Shaping a minibinder for a nitroreductase family protein

The starting design was a helical minibinder of 73 residues, modelled against a nitroreductase family deazaflavin-dependent oxidoreductase from Reticulibacter mediterranei.

Target: MTKTFHMTSGMKIGTAILTALLRAGFPLGPLTLLSVRGRKSGKVYTTPVALVEQDGRSFLVAAFGVVNWVKNIRAAGQVWLMRGWHTESMGVVELEAREAAPILKRFLQSFQRVPFIPPYFDVTPKSSLADFEREAMHHPVFCLVSTKVMQE

Starting binder: SRRERYERMREAPPDRLRELFREEFAEAGVSPEILRREEEGGSLTALIVRIVRRLRAGDYDPDEILAEVFAPP

Backbone model:
């Protein structure tokens, strides 16, 4: 596969299966369902995403680059995450490349055994943080922040 | 309820589990023609059988689920 994201039939099937499992509440490690309002339609779209935990904070990594959910997050600034049996509303802050690099490295370390992930990266888990800074240009990273504090 | 769906999926045979996935397949843009083609190759049934086995075990490795769901044919 190339570095450009292209959803194959097999990936569509796999994603649908993951979504069904997550909706039913199966714990799939760091995977959860992210829901976000569409920037054009106003409809809510739901997709499986991986959370990266570091230093007591949670992050979303765009493994496939600037796809629709990334564009929608940038426009909405807010998402809903399904965690366990509950849904939480969260704000998001997009990280600069330098801040994103260690998070992206941690993501790849965690997901290198998933065969459809490594082809989208020009780095390996052993690459330097400087290499990950360059890679972050293609993989937006968002920090999740509580909306309850911000709304009060 | 999500708990009821969890229990049903955990106990479902492959054909039943495929039915439970049906709405998600449609929403993901997986047409009946694509499903038929994947089934003719046997890969979809094999995938669902492996998923059923892991769901019934209850103690599974999420990385293994991901690898099997997205394994190349």
């Amino acid at each position: 596969m190339t570095k450009t994201f292209h959803m194959t039939s097999g990936m569509k099937i796999g994603t649908a299966i993951l979504t069904a499992l997550l909706r039913a509440g199966f714990p799939l490690g760091p995977l959860t369902l992210l829901s976000v309002r569409g920037r054009k339609s106003g409809k809510v779209y739901t997709t499986p995403v991986a959370l990266v935990e570091q230093d007591g904070r949670s992050f979303l990594v765009a493994a496939f680059g600037v796809v629709n959910w990334v564009k929608n997050i940038r426009a909405a600034g807010q998402v809903w995450l399904m965690r366990g049996w509950h849904t939480e509303s969260m704000g998001v802050v997009e990280l600069e490349a330098r801040e994103a690099a260690p998070i992206l490295k941690r993501f790849l370390q965690s997901f290198q055994r998933v065969p459809f992930i490594p082809p989208y990266f020009d780095v390996t888990p052993k690459s330097s943080l400087a290499d990950f800074e360059r890679e972050a240009m293609h993989h937006p990273v968002f920090c999740l922040v509580s909306t309850k504090v911000m709304q009060e | 309820s999500r708990r009821e769906r969890y229990e049903r999926m955990r106990e479902a045979p492959p054909d039943r589990l495929r039915e439970l996935f049906r709405e998600e397949f449609a929403e993901a843009g997986v047409s009946p023609e694509i499903l038929r083609r994947e089934e003719e190759g046997g890969s979809l049934t094999a995938l669902i059988v492996r998923i059923v086995r892991r769901l019934r075990a209850g103690d599974y490795d999420p990385d293994e689920i991901l690898a099997e769901v997205f394994a190349p044919p």

The binder lay along a largely hydrophobic target helix running from Ser9 to Ala24. Its first helix reached the target's Phe26 and Trp85, while its fifth met the patch from Phe111 to Phe116. Nothing was measured in a lab: all structures and outcomes here were computed. Each variant was built on the best design so far, called the parent.

The first variant was Glu24→Arg/Arg37→Lys. Glu24, in the binder's second helix, had formed a salt bridge with the target's Arg23, while Arg37 had only grazed the target's Ser9. Honestly, the mutant looked like a step backward in the model. Arg24 put a positive charge beside the target's Arg23, probably trading attraction for repulsion, and Lys37 made no lasting contact.

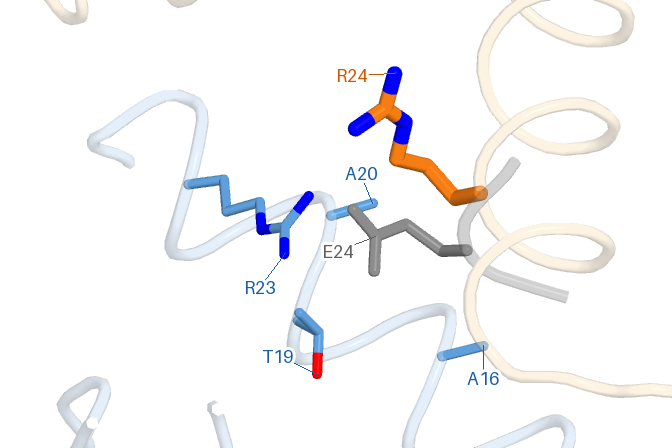
Glu24→Arg, with the old side chain in gray, the new one in orange, and the target's Ala16, Thr19, Ala20 and Arg23 in blue. These views use one predicted model apiece and draw its polar contacts as dashes; the discussion ignores those that don't recur across predictions.

Next came Arg3→Lys/Leu66→Gln. Arg3 had rested on the target's Trp85, and Leu66, in the fifth helix, on its Leu18, Leu31, Phe111 and Val114. Recognition of the target was predicted to continue about unaltered, so the parent stayed. Lys3 still reached Trp85, but the polar Gln66 kept only Leu31. The contacts did not explain why that loss cost so little.

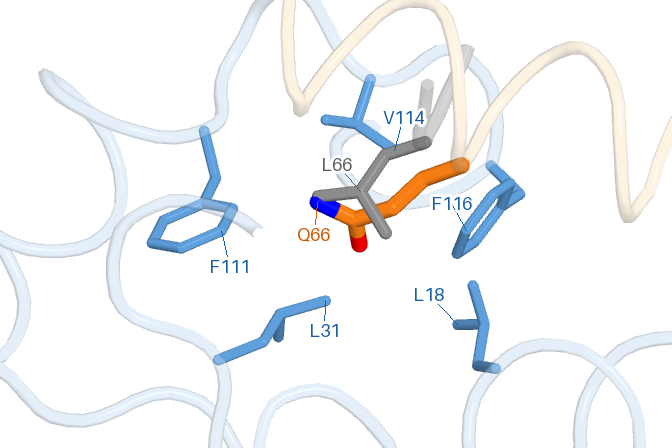
Leu66→Gln near the target's Leu18, Leu31, Phe111, Val114 and Phe116.

Arg2→Phe/Arg5→Gln altered the first helix. Arg2 had hydrogen-bonded to the target's backbone at Leu22, Arg23 and Gly84, and both arginines had touched its Ala24. The pair yielded a looser predicted binder, which the model could not place reliably. Phenylalanine cannot make those side-chain hydrogen bonds, but without a dependable structure the cause stayed uncertain.

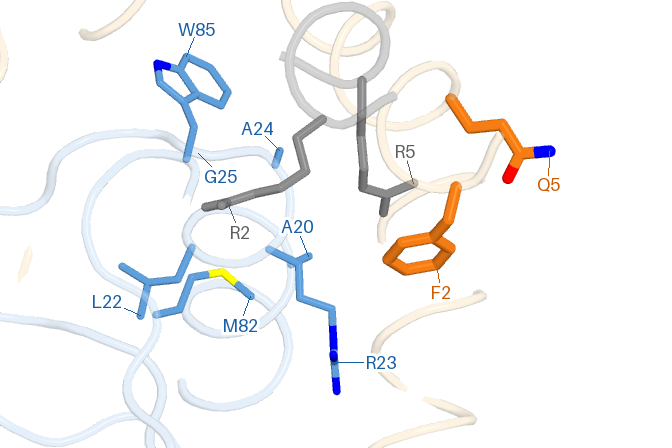
Arg2→Phe/Arg5→Gln laid onto the parent's pose, near the target's Ala20, Leu22 to Gly25, Met82 and Trp85.

Arg5→Tyr/Glu24→Phe replaced the arginine lying on the target's Ala24 and the glutamate paired with its Arg23. With these installed, the binder was expected to prove inferior. Both rings packed where the old residues had, but the salt bridge was gone, as was a hydrogen bond from the binder's Tyr60 to the backbone of the target's Pro27. Both replacements of Glu24 had now accompanied a decline, suggesting that its charge mattered.

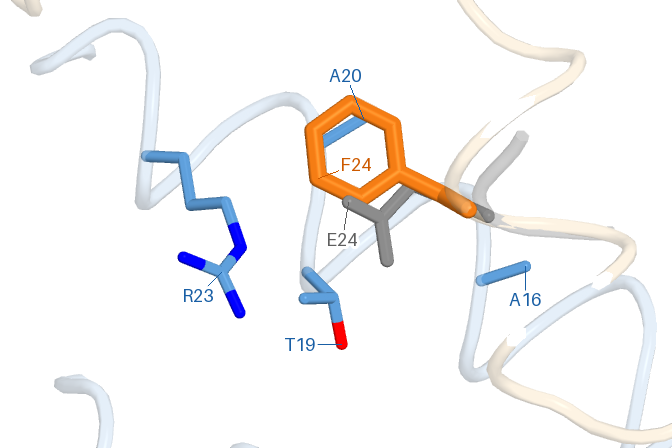
Glu24→Phe beside the target's Ala16, Thr19, Ala20 and Arg23.

In Tyr6→Arg/Asp63→Tyr, the outgoing tyrosine had leaned on the target's Phe26, and the aspartate, in the fifth helix, had formed a salt bridge with its Arg113. Predicted binding appeared greatly enhanced, and this variant became the parent. Tyr63 spread across the target's Pro30, Ser110, Phe111, Arg113 and Val114, while Arg6 found no stable partner and the binder's Arg2 lost its hold. Burying a broad ring on that partly hydrophobic patch was the likelier source of the gain, though neither mutation was tried alone.

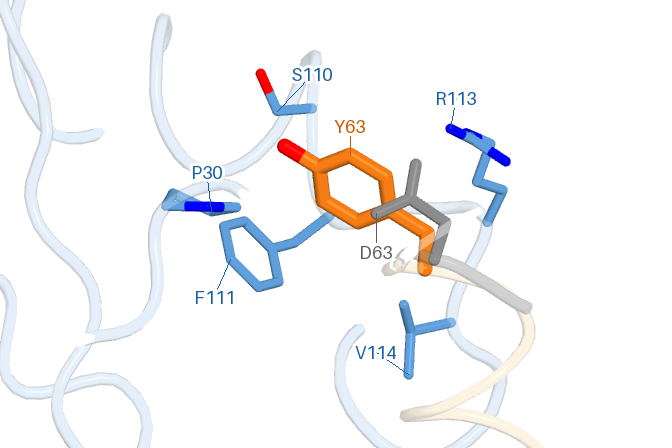
Asp63→Tyr with the target's Pro30, Ser110, Phe111, Arg113 and Val114.

Arg2→Gly/Arg5→Phe removed two arginines that by now had no consistent contact with the target. Computed binding was better than the parent's, and both mutations were carried forward. Gly2 and Phe5 only brushed the surface around the target's Ala24, but the binder's Arg6 now hydrogen-bonded to the backbone of the target's Ala24 and Gly25 and lay against its Phe26. The benefit may have been indirect, with the first helix settling so that Arg6 could reach those backbone carbonyls.

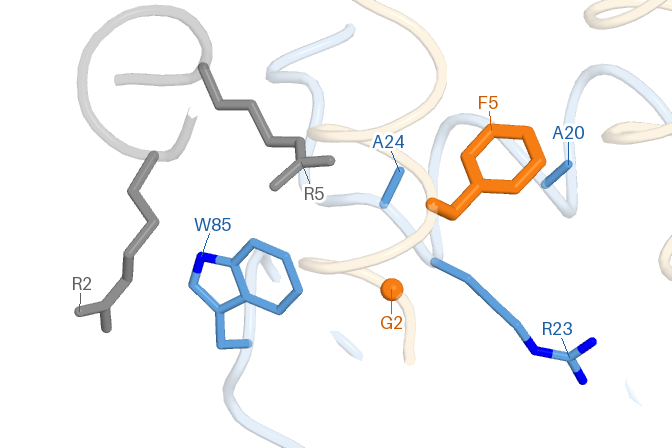
Arg2→Gly/Arg5→Phe, with the old binder laid onto the new pose, near the target's Ala20, Arg23, Ala24 and Trp85.

Phe25→Val/Leu55→Gly shortened two hydrophobic side chains. Phe25, in the second helix, had covered the target's Ile13, Ala16 and Ile17, and Leu55, in the fourth, its Leu21 and Phe26. This one looked like a large step backward in the prediction. Val25 reached only Ala16, Gly55 hardly met Phe26, and the binder shifted, losing its Arg6 hydrogen bonds. The smaller residues probably left too little bulk to seat it.

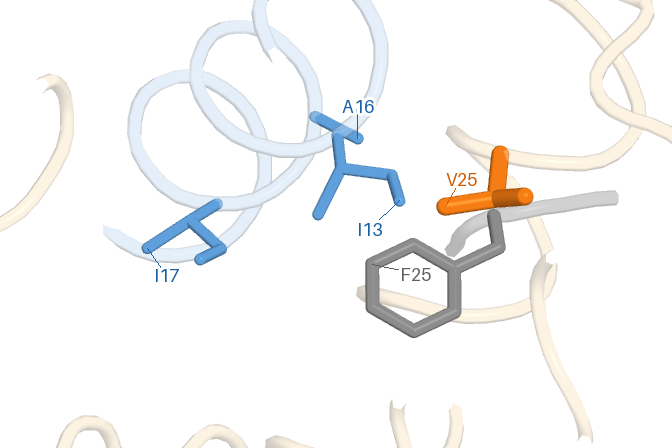
Phe25→Val against the target's Ile13, Ala16 and Ile17.

Leu55→Lys/Ile65→Tyr changed that same leucine, along with a fifth-helix isoleucine that had skimmed the target's Leu28. Recognition was predicted to deteriorate sharply, and no trustworthy pose emerged. A charge would be costly to bury against the target's Leu21 and Phe26, although the bulky Tyr65 could also have been responsible.

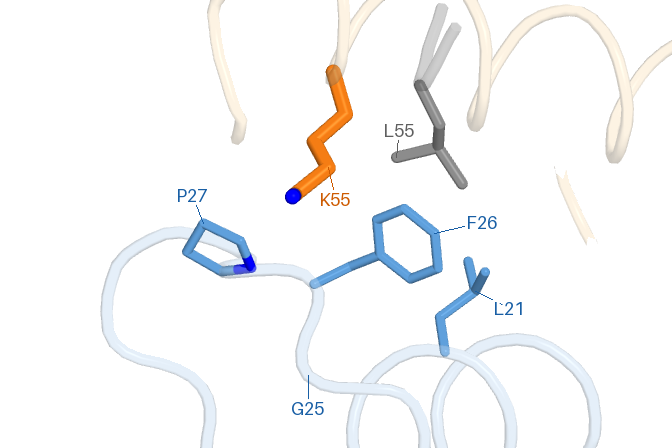
Leu55→Lys near the target's Leu21, Gly25, Phe26 and Pro27.

In Phe21→Leu/Val69→Ser, the second-helix phenylalanine had packed against the target's Ile17, Ala20 and Leu21, and the fifth-helix valine against its Gly14. The model gave a much looser binder. Leu21 of the binder held only Ile17, while Ser69 stayed on Gly14. Less coverage and a more polar side chain both seemed ill suited to this greasy helix face.

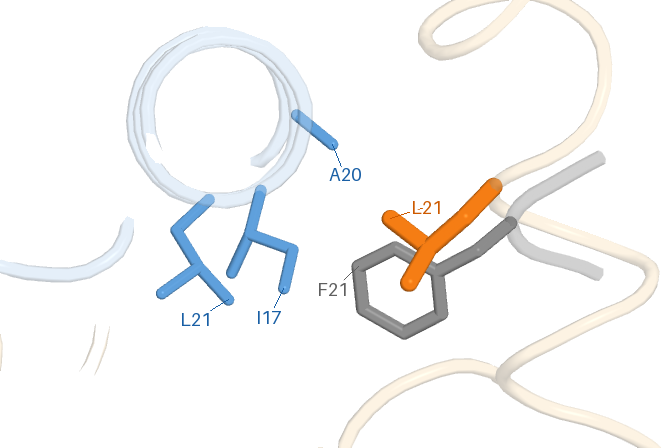
Phe21→Leu with the target's Ile17, Ala20 and Leu21.

Ile48→Asp/Tyr63→Leu took out a fourth-helix residue in light contact with the target's Ile17, and the ring on its Phe111 patch. The resulting binder was predicted to be far inferior, with no reliable placement. Leucine may have been too small for the patch, or aspartate may have disturbed the hydrophobic packing around position 48.

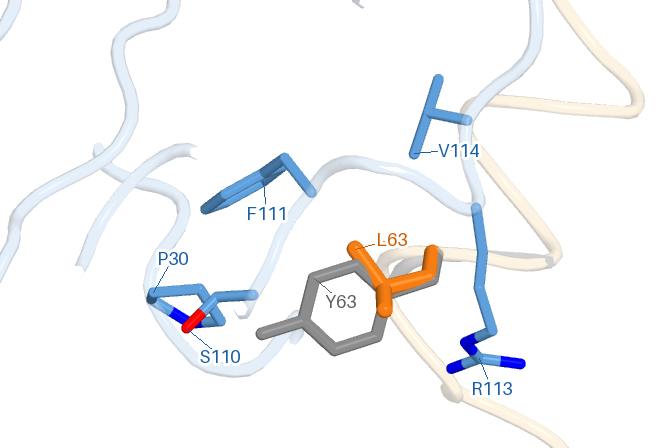
Tyr63→Leu near the target's Pro30, Ser110, Phe111, Arg113 and Val114.

Gly2→Asp/Arg6→Leu returned to the first helix, where Gly2 had sat loosely by the target's Arg23, Ala24 and Trp85, and Arg6 had bonded to its backbone. Modelled binding appeared greatly diminished. Asp2 made only glancing contact. Leu6 still touched the target's Phe26 but could not donate side-chain hydrogen bonds, a plausible reason for the decline.

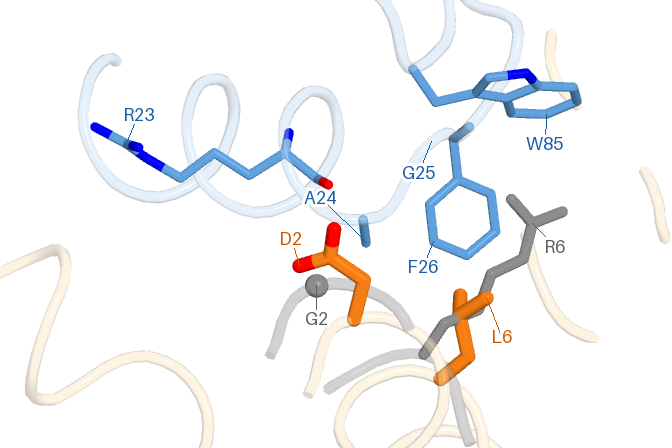
Gly2→Asp/Arg6→Leu beside the target's Arg23 to Phe26 and Trp85.

Gly2→Met/Ile65→Tyr enlarged two residues that had only brushed the target, near its Arg23 and Leu28 respectively. Predicted binding was far worse than the parent's. Met2 packed on Arg23, and the binder's Arg6 moved its hydrogen bonding to that residue's backbone, abandoning the target's Ala24, Gly25 and Phe26. That rearrangement could explain the loss, but Tyr65, still scarcely touching Leu28, had now appeared in two poor variants.

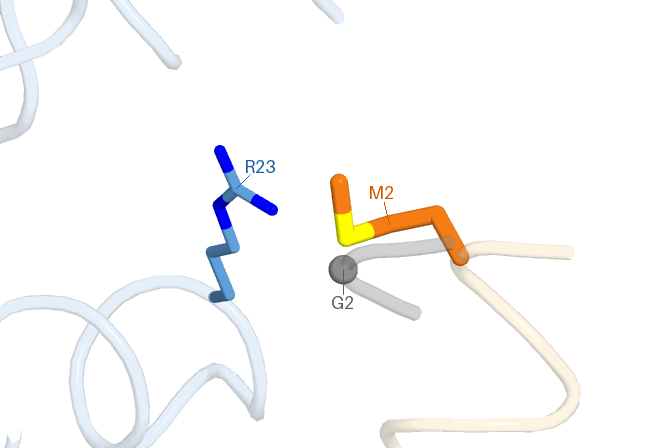
Gly2→Met, with the old binder laid onto the new pose, next to the target's Arg23.

Tyr60→Ile/Phe70→Val replaced two rings. Tyr60, in a loop, had lain on the target's Phe26 and Pro27, and Phe70, in the fifth helix, on its Met11, Gly14 and Phe116. The computed result looked like a step backward. Ile60 kept only Pro27 and Val70 only Phe116, so thinner packing at either site could have been the cause.

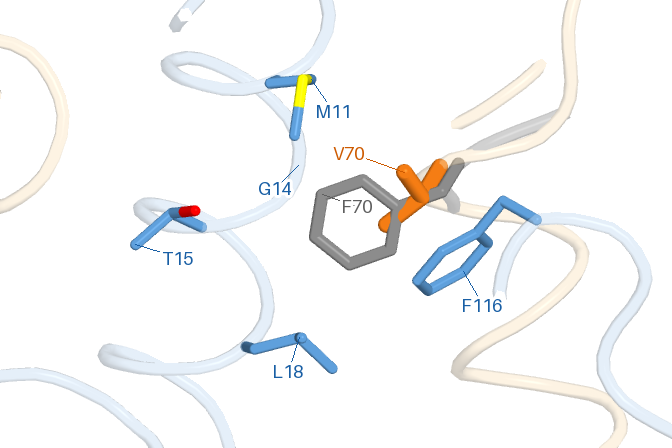
Phe70→Val near the target's Met11, Gly14, Thr15, Leu18 and Phe116.

Tyr63→Phe/Phe70→Leu trimmed the hydroxyl from the ring on the target's Phe111 patch and again replaced the ring by its Met11. Recognition was expected to remain much the same, and the parent was kept. Phe63 retained the tyrosine's contacts, suggesting that the hydroxyl was dispensable. Leu70 gave up the same contacts as Val70 had, hinting that the previous decline came from losing Tyr60 or from valine's smaller size.

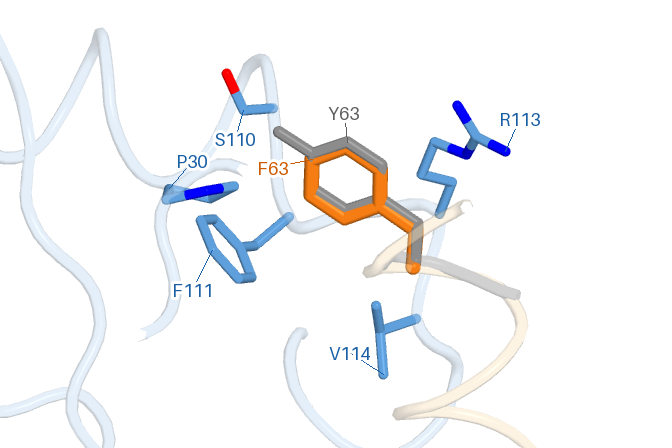
Tyr63→Phe with the target's Pro30, Ser110, Phe111, Arg113 and Val114.

Arg10→Met/Pro73→Phe changed a first-helix residue and the binder's last residue, neither of which had held on to the target. The pair yielded a tighter predicted binder and became the parent. Phe73 packed on the target's Gly10 and Ile13, while Met10 just grazed its Phe26. Glycine leaves room for a ring to lie close to a helix, so the added coverage was a likely contributor, though Met10 may have helped.

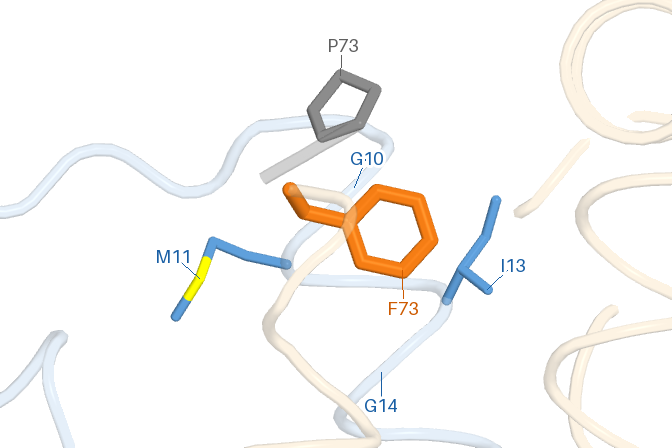
Pro73→Phe, with the old binder laid onto the new pose, near the target's Gly10, Met11, Ile13 and Gly14.

Arg6→Gln/Leu44→Lys swapped the backbone-bonding arginine and a fourth-helix leucine that had lightly touched the target's Ile13 and Ile17. The model rated this binder far inferior. Gln6 kept the hydrogen bond to the target's Ala24 but missed Gly25, and Lys44 made no lasting contact. Glutamine's shorter reach and a charge at a formerly hydrophobic site were both plausible causes.

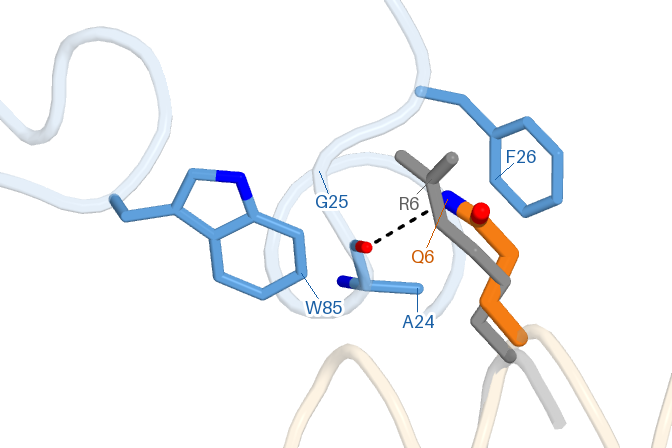
Arg6→Gln beside the target's Ala24, Gly25, Phe26 and Trp85.

In Arg8→Ala/Ile34→Val, the first-helix arginine had had no regular partner on the target, and the third-helix isoleucine had touched its Ser9. Predicted binding appeared essentially unaffected, so neither mutation was kept. Ala8 stayed clear of the target and Val34 still reached Ser9, as might be expected of modest changes at the rim.

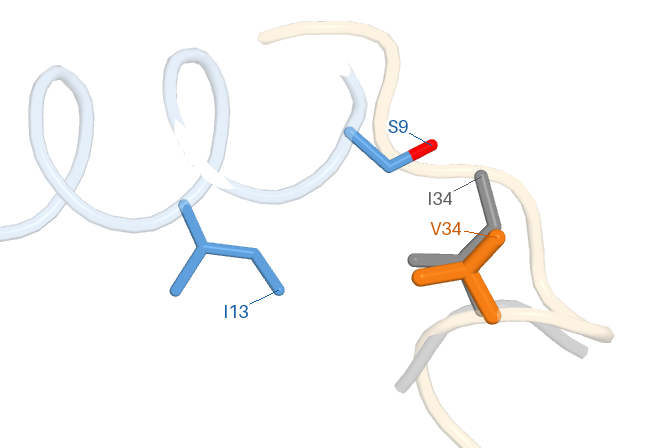
Ile34→Val near the target's Ser9 and Ile13.

The best design overall carried Arg2→Gly/Arg5→Phe/Tyr6→Arg/Arg10→Met/Asp63→Tyr/Pro73→Phe. It was predicted to bind far better than the starting design, and the model was confident of its interface.

Final binder: SGREFRERMMEAPPDRLRELFREEFAEAGVSPEILRREEEGGSLTALIVRIVRRLRAGDYDPYEILAEVFAPF

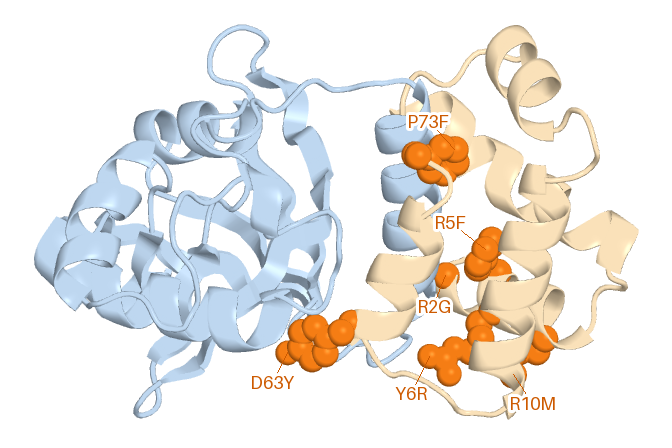
The final complex, with the target in pale blue, the binder in pale orange, and side chains that differ from the start as orange spheres.

Although the mutations always came in pairs, the predictions favored a consistent pattern, led by broad hydrophobic coverage. The binder's Phe21, Phe25 and Phe73 lined the target helix, and its Leu55 and Tyr60 lay on the target's Phe26. Binder position 63 did best with an aromatic ring, tyrosine or phenylalanine, on the patch around the target's Phe111 and Val114, while leucine appeared to suffice at position 70.

Among polar contacts, the predictions favored the binder's Glu24 opposite the target's Arg23, and its Arg6 bonded to the backbone of the target's Ala24 and Gly25, with glycine kept at binder position 2. The binder's Asp61 and Glu64 also paired with the target's Arg113, though neither was varied. The changes to avoid, on this computed evidence, were shrinking the binder's hydrophobic residues at 21, 25, 55 and 60, putting charges at 44, 48 or 55, placing tyrosine at 65, and facing the target's Arg23 with another positive charge.